A nanobody against a Gcp-like protein from Eubacteriales

The target was a Gcp-like domain-containing protein from Eubacteriales, possibly just one domain of it, and the binder was a 116-residue nanobody. Every structure and outcome here was computed from modelled complexes, and none was measured.

Target sequence: MFILGIETTGRVGSVAIIDESGKTVNRVTTDSMSHLRELVPMIKELVDELGISLNELDAIAVSVGPGSFTGIRIGLATAKTLAQTLGKKCISVNSLEIFKEKADGDNKVAVIYNARRGQVYGAIYGNEGNELLVPGPYMLDEVLAVSKAYDDIKWYGDGVIAYADRLVGMNIAEPEEIYQSADMVCRCACQKLKRGEILDFAQLEPEYMRLPEAEQKLKDGRLAEEMARKMERYKN

Starting nanobody: QVQLVESGGGLVQPRGSLRLSCAASGFDFRYYFMSWYRQAPGKEREMVSTITPGGSSTNYSDSVKGRFTISRDNAKNTVYLHMNSLKPEDTAVYYCNAIGYDDDPWGQGTQVTVSS

Folding the sequences together gives this model.
């Protein structure tokens, strides 16, 4: 059994293939999701390293967000194209949920992705993987406030680095574990496959989350201002 | 403040070897993806290799795969590019890059010249 995982929701993307034993082969991109071509050649390198063909894949798993808007689209397009061409089933994975497997008897998990200006996509998972803070868009202050109710939290995600001055003294994951990666997508996908949670490529949908700043602008009547400007035009 | 300084370039004969170094300062190097790029005269800058923060994963362009090896020493805030079996087409200015969230710091580059 071979599952391909695609993770492109952060600043750096990756692809991985996991086998029946739980072993993975991995490749990472550079700074940019600059070209769709970059992912497909990397995936070909993975199958070549394993000595298999693309047709031997059992499923294609993709992280659907939240995260980089451009990155989500690139990852989804790659997954859809491969699945359609190869006749393979898909597995969608929320980019925050892949971190729940890091929770265990020794630690809870907080994951935060940087969304700029004090905003994050975040979640907190208890020792059993239970949601202490549901995956969603938050102000960092909200995540920090919830986290104060619990001890033994280990922190993950690029938001930990971006807001490092707000997290002084916290238990920060090691560099090798702190970011979302395609091997984590693969591991999450294995569990979903065992539960029969599979999709046709046409059913893959992005997980966009509306950030708190955007919600505040709507609440402050920005839509009403736009409509008022349009009505002013008709009066003239 | 943020600084990347490449070294180790020079003139080398075909099939020769060089080791490039890039020393980083002004940020928490341990948590950054590091890359080498190169730019030959009259050509666009191209990716050569990338390494994850912990060093567990690497990527290489097809033109250097099997000949070049990227590595990092997080205790020394340094990333390396070991270049073997050098060819005239490897002649370029080599740059290191850290993948930033608001900024993409680059070094000033180090010249590698492989004589024909």
């Amino acid at each position: 059994m071979f599952i391909l995982g695609i993770e492109t929701t952060g600043r750096v993307g990756s692809v991985a293939i996991i086998d029946e034993s739980g072993k993975t082969v991995n490749r990472v991109t550079t700074d940019s999701m600059s070209h769709l071509r970059e992912l497909v050649p990397m995936i070909k390198e993975l199958v070549d390293e394993l000595g298999i063909s693309l047709n031997e894949l059992d499923a294609i798993a993709v992280s659907v967000g939240p995260g980089s808007f451009t990155g989500i689209r690139i990852g989804l397009a790659t997954a859809k194209t491969l699945a359609q061409t190869l006749g393979k089933k898909c597995i969608s994975v929320n980019s925050l949920e892949i971190f729940k497997e890091k929770a265990d008897g020794d630690n809870k998990v907080a994951v935060i992705y940087n969304a700029r200006r004090g905003q994050v996509y975040g979640a907190i998972y208890g020792n059993e993987g239970n949601e202490l803070l549901v995956p969603g868009p938050y102000m960092l202050d909200e995540v920090l406030a919830v986290s104060k109710a619990y001890d033994d939290i280990k922190w993950y995600g690029d938001g930990v680095i971006a807001y490092a001055d707000r997290l002084v003294g916290m238990n920060i994951a090691e560099p090798e574990e702190i970011y979302q990666s395609a091997d984590m997508v693969c591991r999450c996908a294995c569990q979903k496959l065992k539960r029969g949670e599979i999709l046709d490529f046409a059913q893959l949908e992005p997980e966009y989350m509306r950030l708190p700043e955007a919600e505040q602008k709507l609440k402050d009547g920005r839509l009403a201002e736009e409509m008022a400007r349009k009505m002013e035009r008709y009066k003239n | 403040q943020v600084q990347l300084v490449e070294s180790g370039g020079g003139l080398v004969q075909p099939r020769g070897s060089l080791r490039l170094s890039c020393a980083a300062s002004g940020f928490d190097f341990r948590y950054y993806f590091m890359s080498w790029y190169r730019q030959a005269p009259g050509k666009e800058r191209e990716m050569v290799s990338t390494i994850t923060p912990g060093g567990s994963s690497t990527n290489y362009s097809d033109s250097v795969k099997g000949r070049f090896t990227i590595s990092r020493d997080n205790a020394k805030n340094t990333v390396y590019l070991h270049m073997n079996s050098l060819k005239p087409e490897d002649t370029a200015v080599y740059y290191c890059n850290a993948i930033g969230y608001d900024d993409d710091p680059w070094g000033q580059g180090t010249q590698v010249t492989v004589s024909s």

Numbering ran sequentially along each chain. The site combined a hydrophobic patch (target I161, I172, P175, I178 and Y179), an exposed strand running through V28 toward T30, and a loop carrying R11 and V12, with acidic D158 and E176 nearby. In the starting model, the nanobody's CDR1 covered the patch, CDR2 lay along the strand, and CDR3 reached the loop. Each mutant was built on, and compared with, the best design so far, called the working design.

1. Y32N/G54S/N59K ranked worse than the starting design and gave no reliable pose. Binder Y32 in CDR1 had only grazed target I161, as G54 in CDR2 had grazed P175 and E176. N59, also in CDR2, had packed against target V28 and hydrogen-bonded to its backbone. Lysine may have been too long to preserve that bond, but the swaps could not be judged separately.

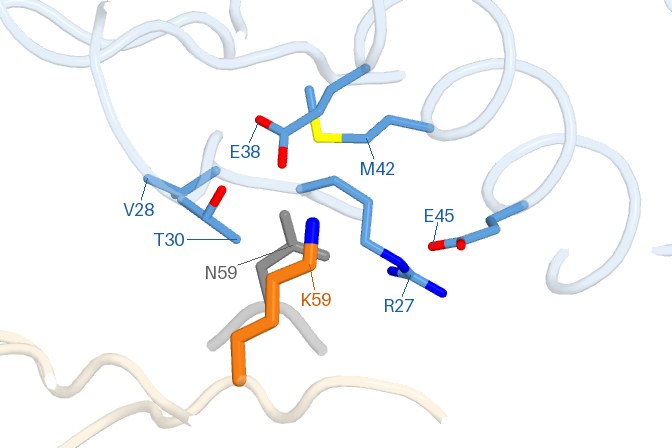
N59K near target R27, V28, T30 and E38, with the old side chain gray, the new one orange and target residues blue. Each close-up shows one of several predicted models, with close polar atoms joined by dashes; the description keeps to bonds found in a majority of the models.

2. R30N/Y31F/N59A underperformed in silico, and the model could not place it with confidence. In CDR1, binder R30 had been marginal, whereas Y31 had filled the hydrophobic patch and hydrogen-bonded to the backbone of target A173. Phenylalanine lacked the hydroxyl for that bond, and alanine at 59 lacked the amide that had held V28. Which change mattered was unresolved.

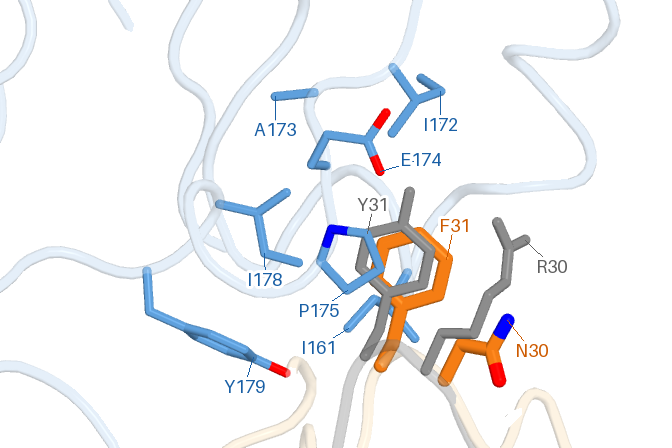
Y31F and R30N, with target I161, I172, A173, P175, I178 and Y179.

3. R30T/Y32Q/Y101F ranked lower, again without a dependable pose. All three binder residues had been peripheral: R30 by target P175, Y32 by I161, and Y101 of CDR3 by R11 and D158. Such faint contacts did not explain the result.

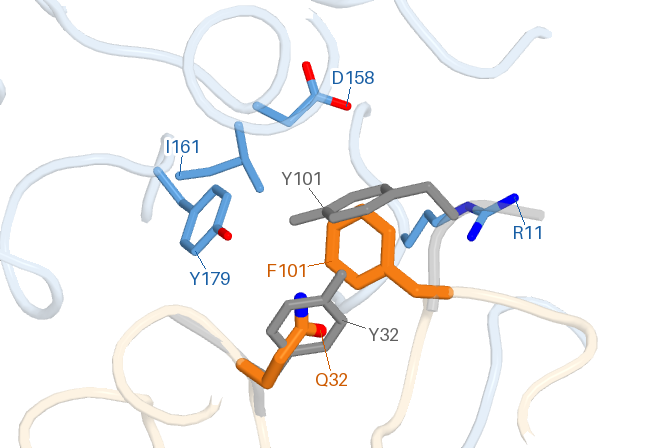
Y101F and Y32Q, with target R11, D158, I161 and Y179.

4. Y31T/F33V/G100K also ranked worse, and its placement was uncertain. It removed the CDR1 rings that had covered the patch (binder Y31) and target V12 and Y179 (binder F33). It also put a positive charge at CDR3 position 100, whose backbone had bonded to target R11. Lost packing and charge repulsion were both plausible causes.

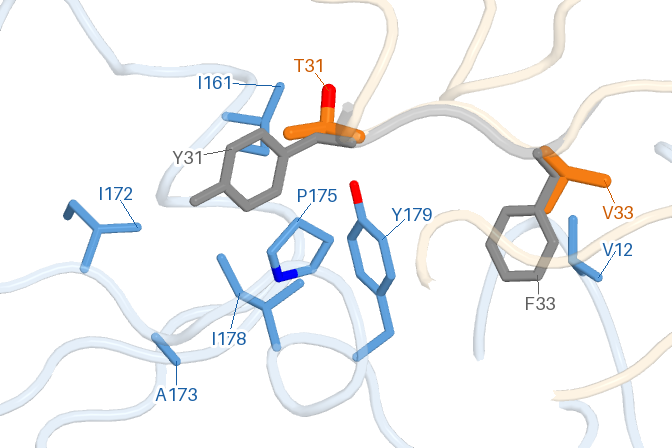
Y31T and F33V laid onto the earlier design's pose, with target V12, I161, P175, I178 and Y179.

5. The single swap P53I underperformed in silico and left no convincing complex. The CDR2 proline had rested on target P175 and Y179. Since isoleucine is hydrophobic too, proline's compact ring or its restraint on the loop probably mattered more than greasiness alone.

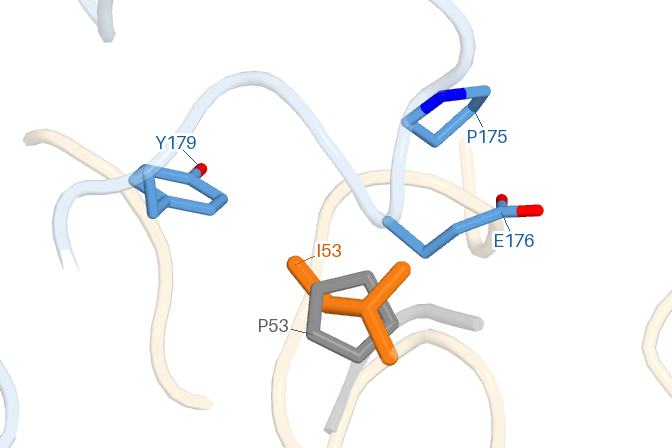
P53I beside target P175, E176 and Y179.

6. T52K ranked lower as well, with no settled pose. Binder T52 in CDR2 had packed against target V28, and a long, charged side chain was presumably hard to fit in its place.

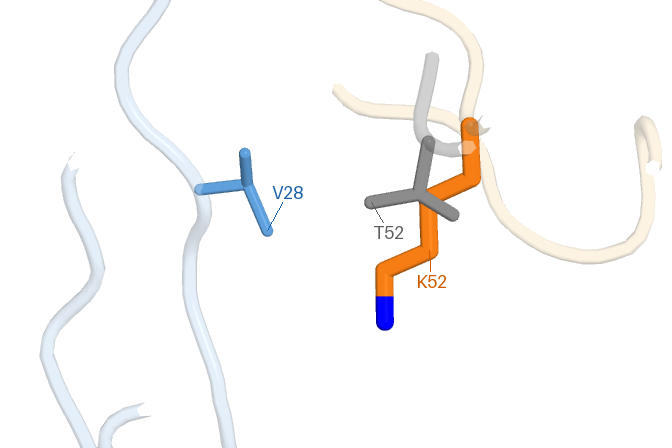
T52K beside target V28.

7. Y31Q/F33N/Y101D ranked worse and could not be positioned reliably. Polar amides replaced the binder rings on the patch and on target V12, probably a poor match for those surfaces. The aspartate at 101 may also have been repelled by target D158.

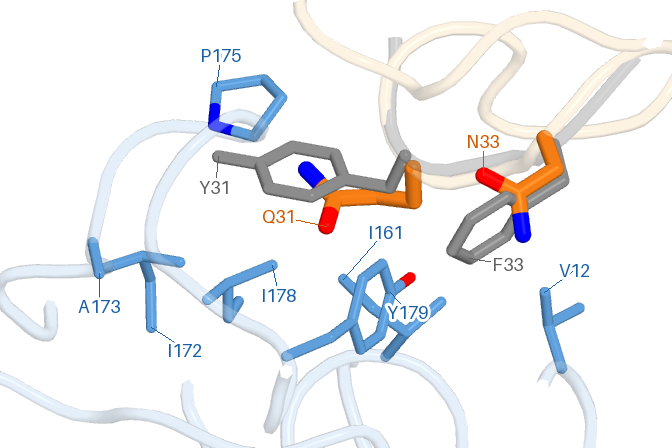
Y31Q and F33N laid onto the earlier design's pose, with target V12, I161, P175, I178 and Y179.

8. G54S on its own underperformed in silico, yielding no trustworthy pose. Binder G54's slight contact with target P175 and E176 offered little explanation, though glycine may have eased the CDR2 turn. This swap could have sufficed to set back the first mutant.

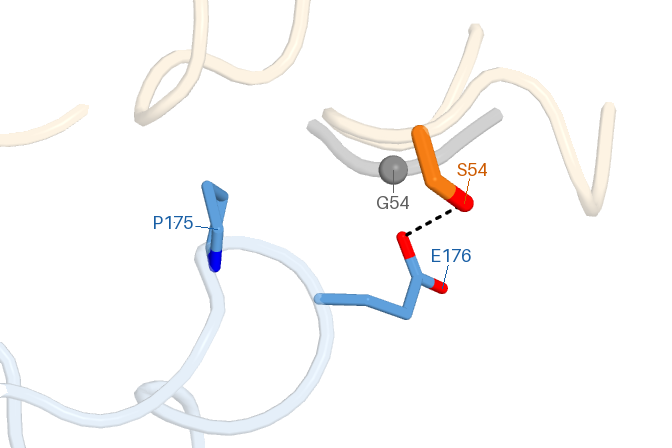
G54S beside target P175 and E176.

9. F33V ranked about level with the starting design, which remained the working design. The binder's valine still packed on target V12 but no longer reached Y179. A smaller hydrophobe was evidently tolerated, which pointed to the other swaps in the fourth mutant.

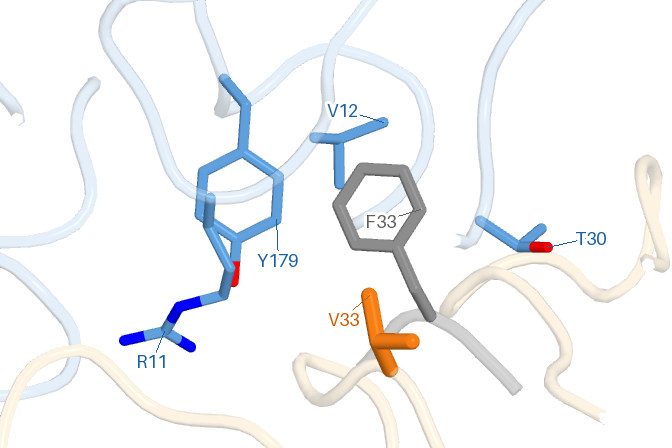
F33V with target R11, V12, T30 and Y179.

10. Y31F/S57T/Y101S outperformed the starting design by a wide margin in silico and became the working design. Binder F31 kept the patch contacts and the backbone bond to target Y179, giving up the bond to A173. In CDR2, T57 packed on target V28, which serine had only brushed. The largest change in contacts came at 101, where serine, unlike the peripheral tyrosine, settled against target I161 and A162, hydrogen-bonded to N114 and D158, and reached R11 through its backbone. Binder F33 and S35 also engaged target T30, while M47, T52 and I99 each lost some packing. No swap was isolated here, but Y31F was clearly compatible with a high rank, despite its presence in the second mutant.

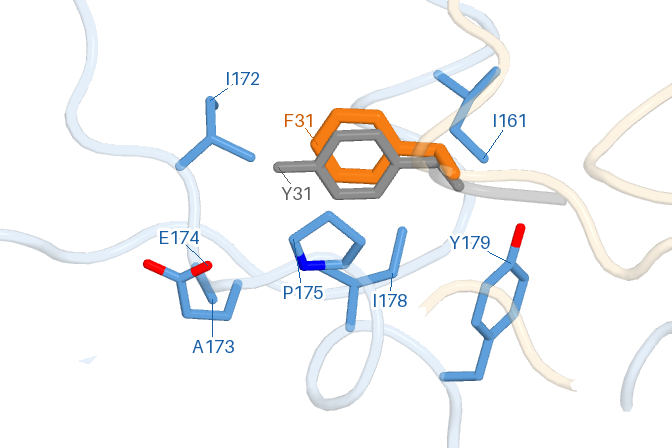
Y31F with target I161, I172, A173, P175, I178 and Y179.

11. S101A ranked far lower than the new working design. Without the hydroxyl, the binder lost its bonds to target N114 and D158 and its packing on I161 and A162, leaving only a glancing contact with R11. The bonds from binder S35 and T50 to target T30 disappeared too, and new contacts at M47 and S56 did not compensate. The hydroxyl therefore seemed to anchor CDR3 and steady the wider interface.

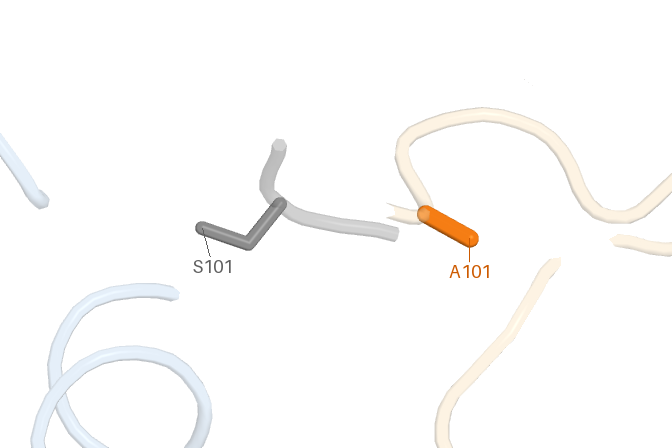
S101A, with the old binder laid onto the new pose and no target residue close enough to be drawn.

12. F31G/T57K/S101E underperformed heavily in silico, with no credible pose. It stripped the binder's side chain from the hydrophobic patch, set a lysine by target V28, and brought a carboxylate toward target D158. Any of these could have been responsible.

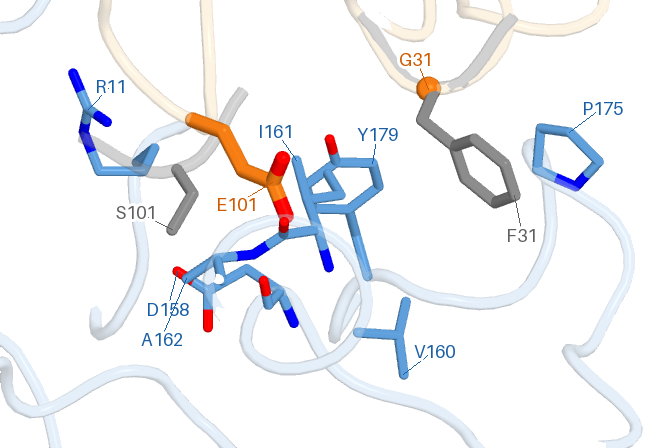
S101E and F31G laid onto the earlier design's pose, with target R11, D158, I161, A162, P175 and Y179.

13. T52S ranked higher and was carried forward. In the working design, binder T52 had been hydrogen-bonded to target E176, and serine kept that bond. Elsewhere, binder I99 gained packing on target R11 and P53 lost it on Y179. These shifts did not clearly explain the gain, though shedding a methyl may have let CDR2 sit more easily, consistent with lysine's poor showing here.

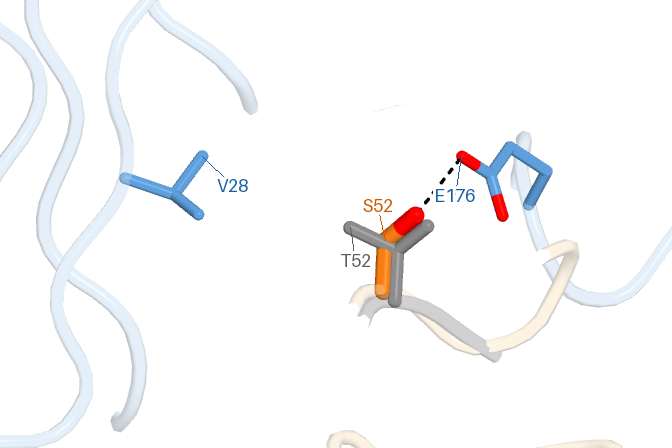
T52S with target V28 and E176.

14. G54R/S56Y/D102N ranked worse than the working design. Binder R54 kept a backbone bond to target E176, packed on P175 and E176, and added a salt bridge to E174, so a side chain could be accommodated there. However, Y56 in CDR2 traded serine's hydrogen bond to E176 for packing. In CDR3, N102 still bonded to target N114 but lost the aspartate's contacts with R11 and R116. Those losses, including a negative charge near the arginines, may have outweighed the new bridge.

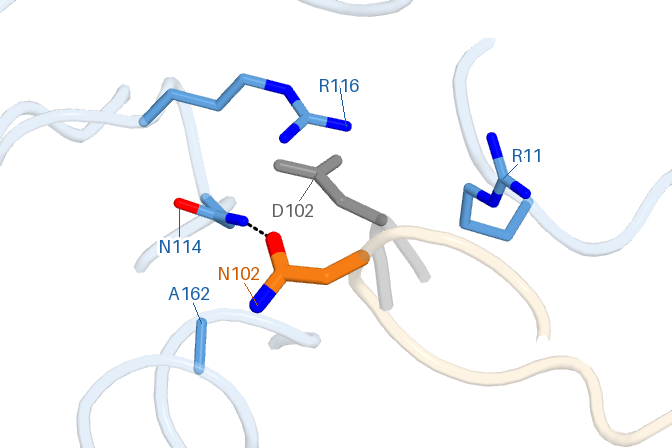
D102N with target R11, N114, R116 and A162.

15. F31M/S101T/D104S outperformed the working design in silico and replaced it. Binder M31 no longer reached target I172 but retained I161, P175, I178 and the backbone bond to Y179. In the preceding model, S101 had held only R11 and I161; threonine let go of R11, restored the bonds to N114 and D158, and packed on D158, I161 and A162. S104 in CDR3 made no lasting contact, but binder D103 took over the salt bridge to target R11. Framework Y37 also gained a bond to target T30, and G55 a backbone bond to E176, while M47 lost D31 and D102 its backbone bond to R11. The credit could not be divided among the swaps.

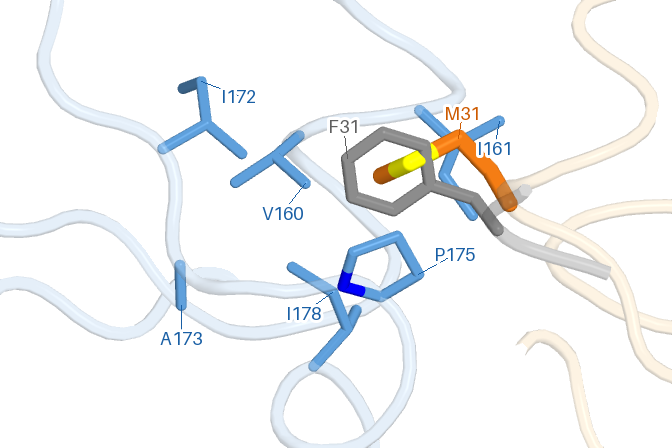
F31M with target I161, I172, P175 and I178.

That mutant was the best overall. Carrying Y31M/T52S/S57T/Y101T/D104S relative to the start, it ranked far higher and had a confidently predicted interface.

Final nanobody: QVQLVESGGGLVQPRGSLRLSCAASGFDFRMYFMSWYRQAPGKEREMVSTISPGGSTTNYSDSVKGRFTISRDNAKNTVYLHMNSLKPEDTAVYYCNAIGTDDSPWGQGTQVTVSS

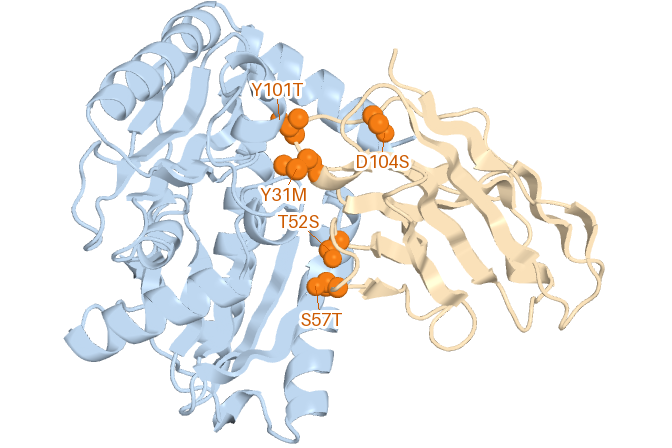
The final complex, with the target pale blue, the binder pale orange and side chains that differ from the start as orange spheres.

The predictions favored, most clearly, a small hydroxyl side chain at binder position 101, serine or threonine, facing target N114 and D158. They also favored a sizeable hydrophobe at 31, phenylalanine or methionine, over the I161, P175 and I178 patch, and a hydrophobe at 33 against V12. CDR2 did best with serine at 52, proline at 53 and small residues from 54 to 56 around target E176, with T57 and N59 on V28. Binder S35, Y37 and T50 supplied hydrogen bonds to target T30, and aspartates at 102 and 103 paired with target R116 and R11. The swaps to avoid on individual evidence were S101A, T52K, P53I and G54S. Small or polar residues at 31, acids at 101 and replacements for N59 also accompanied lower predicted ranks, but only in combination with other swaps.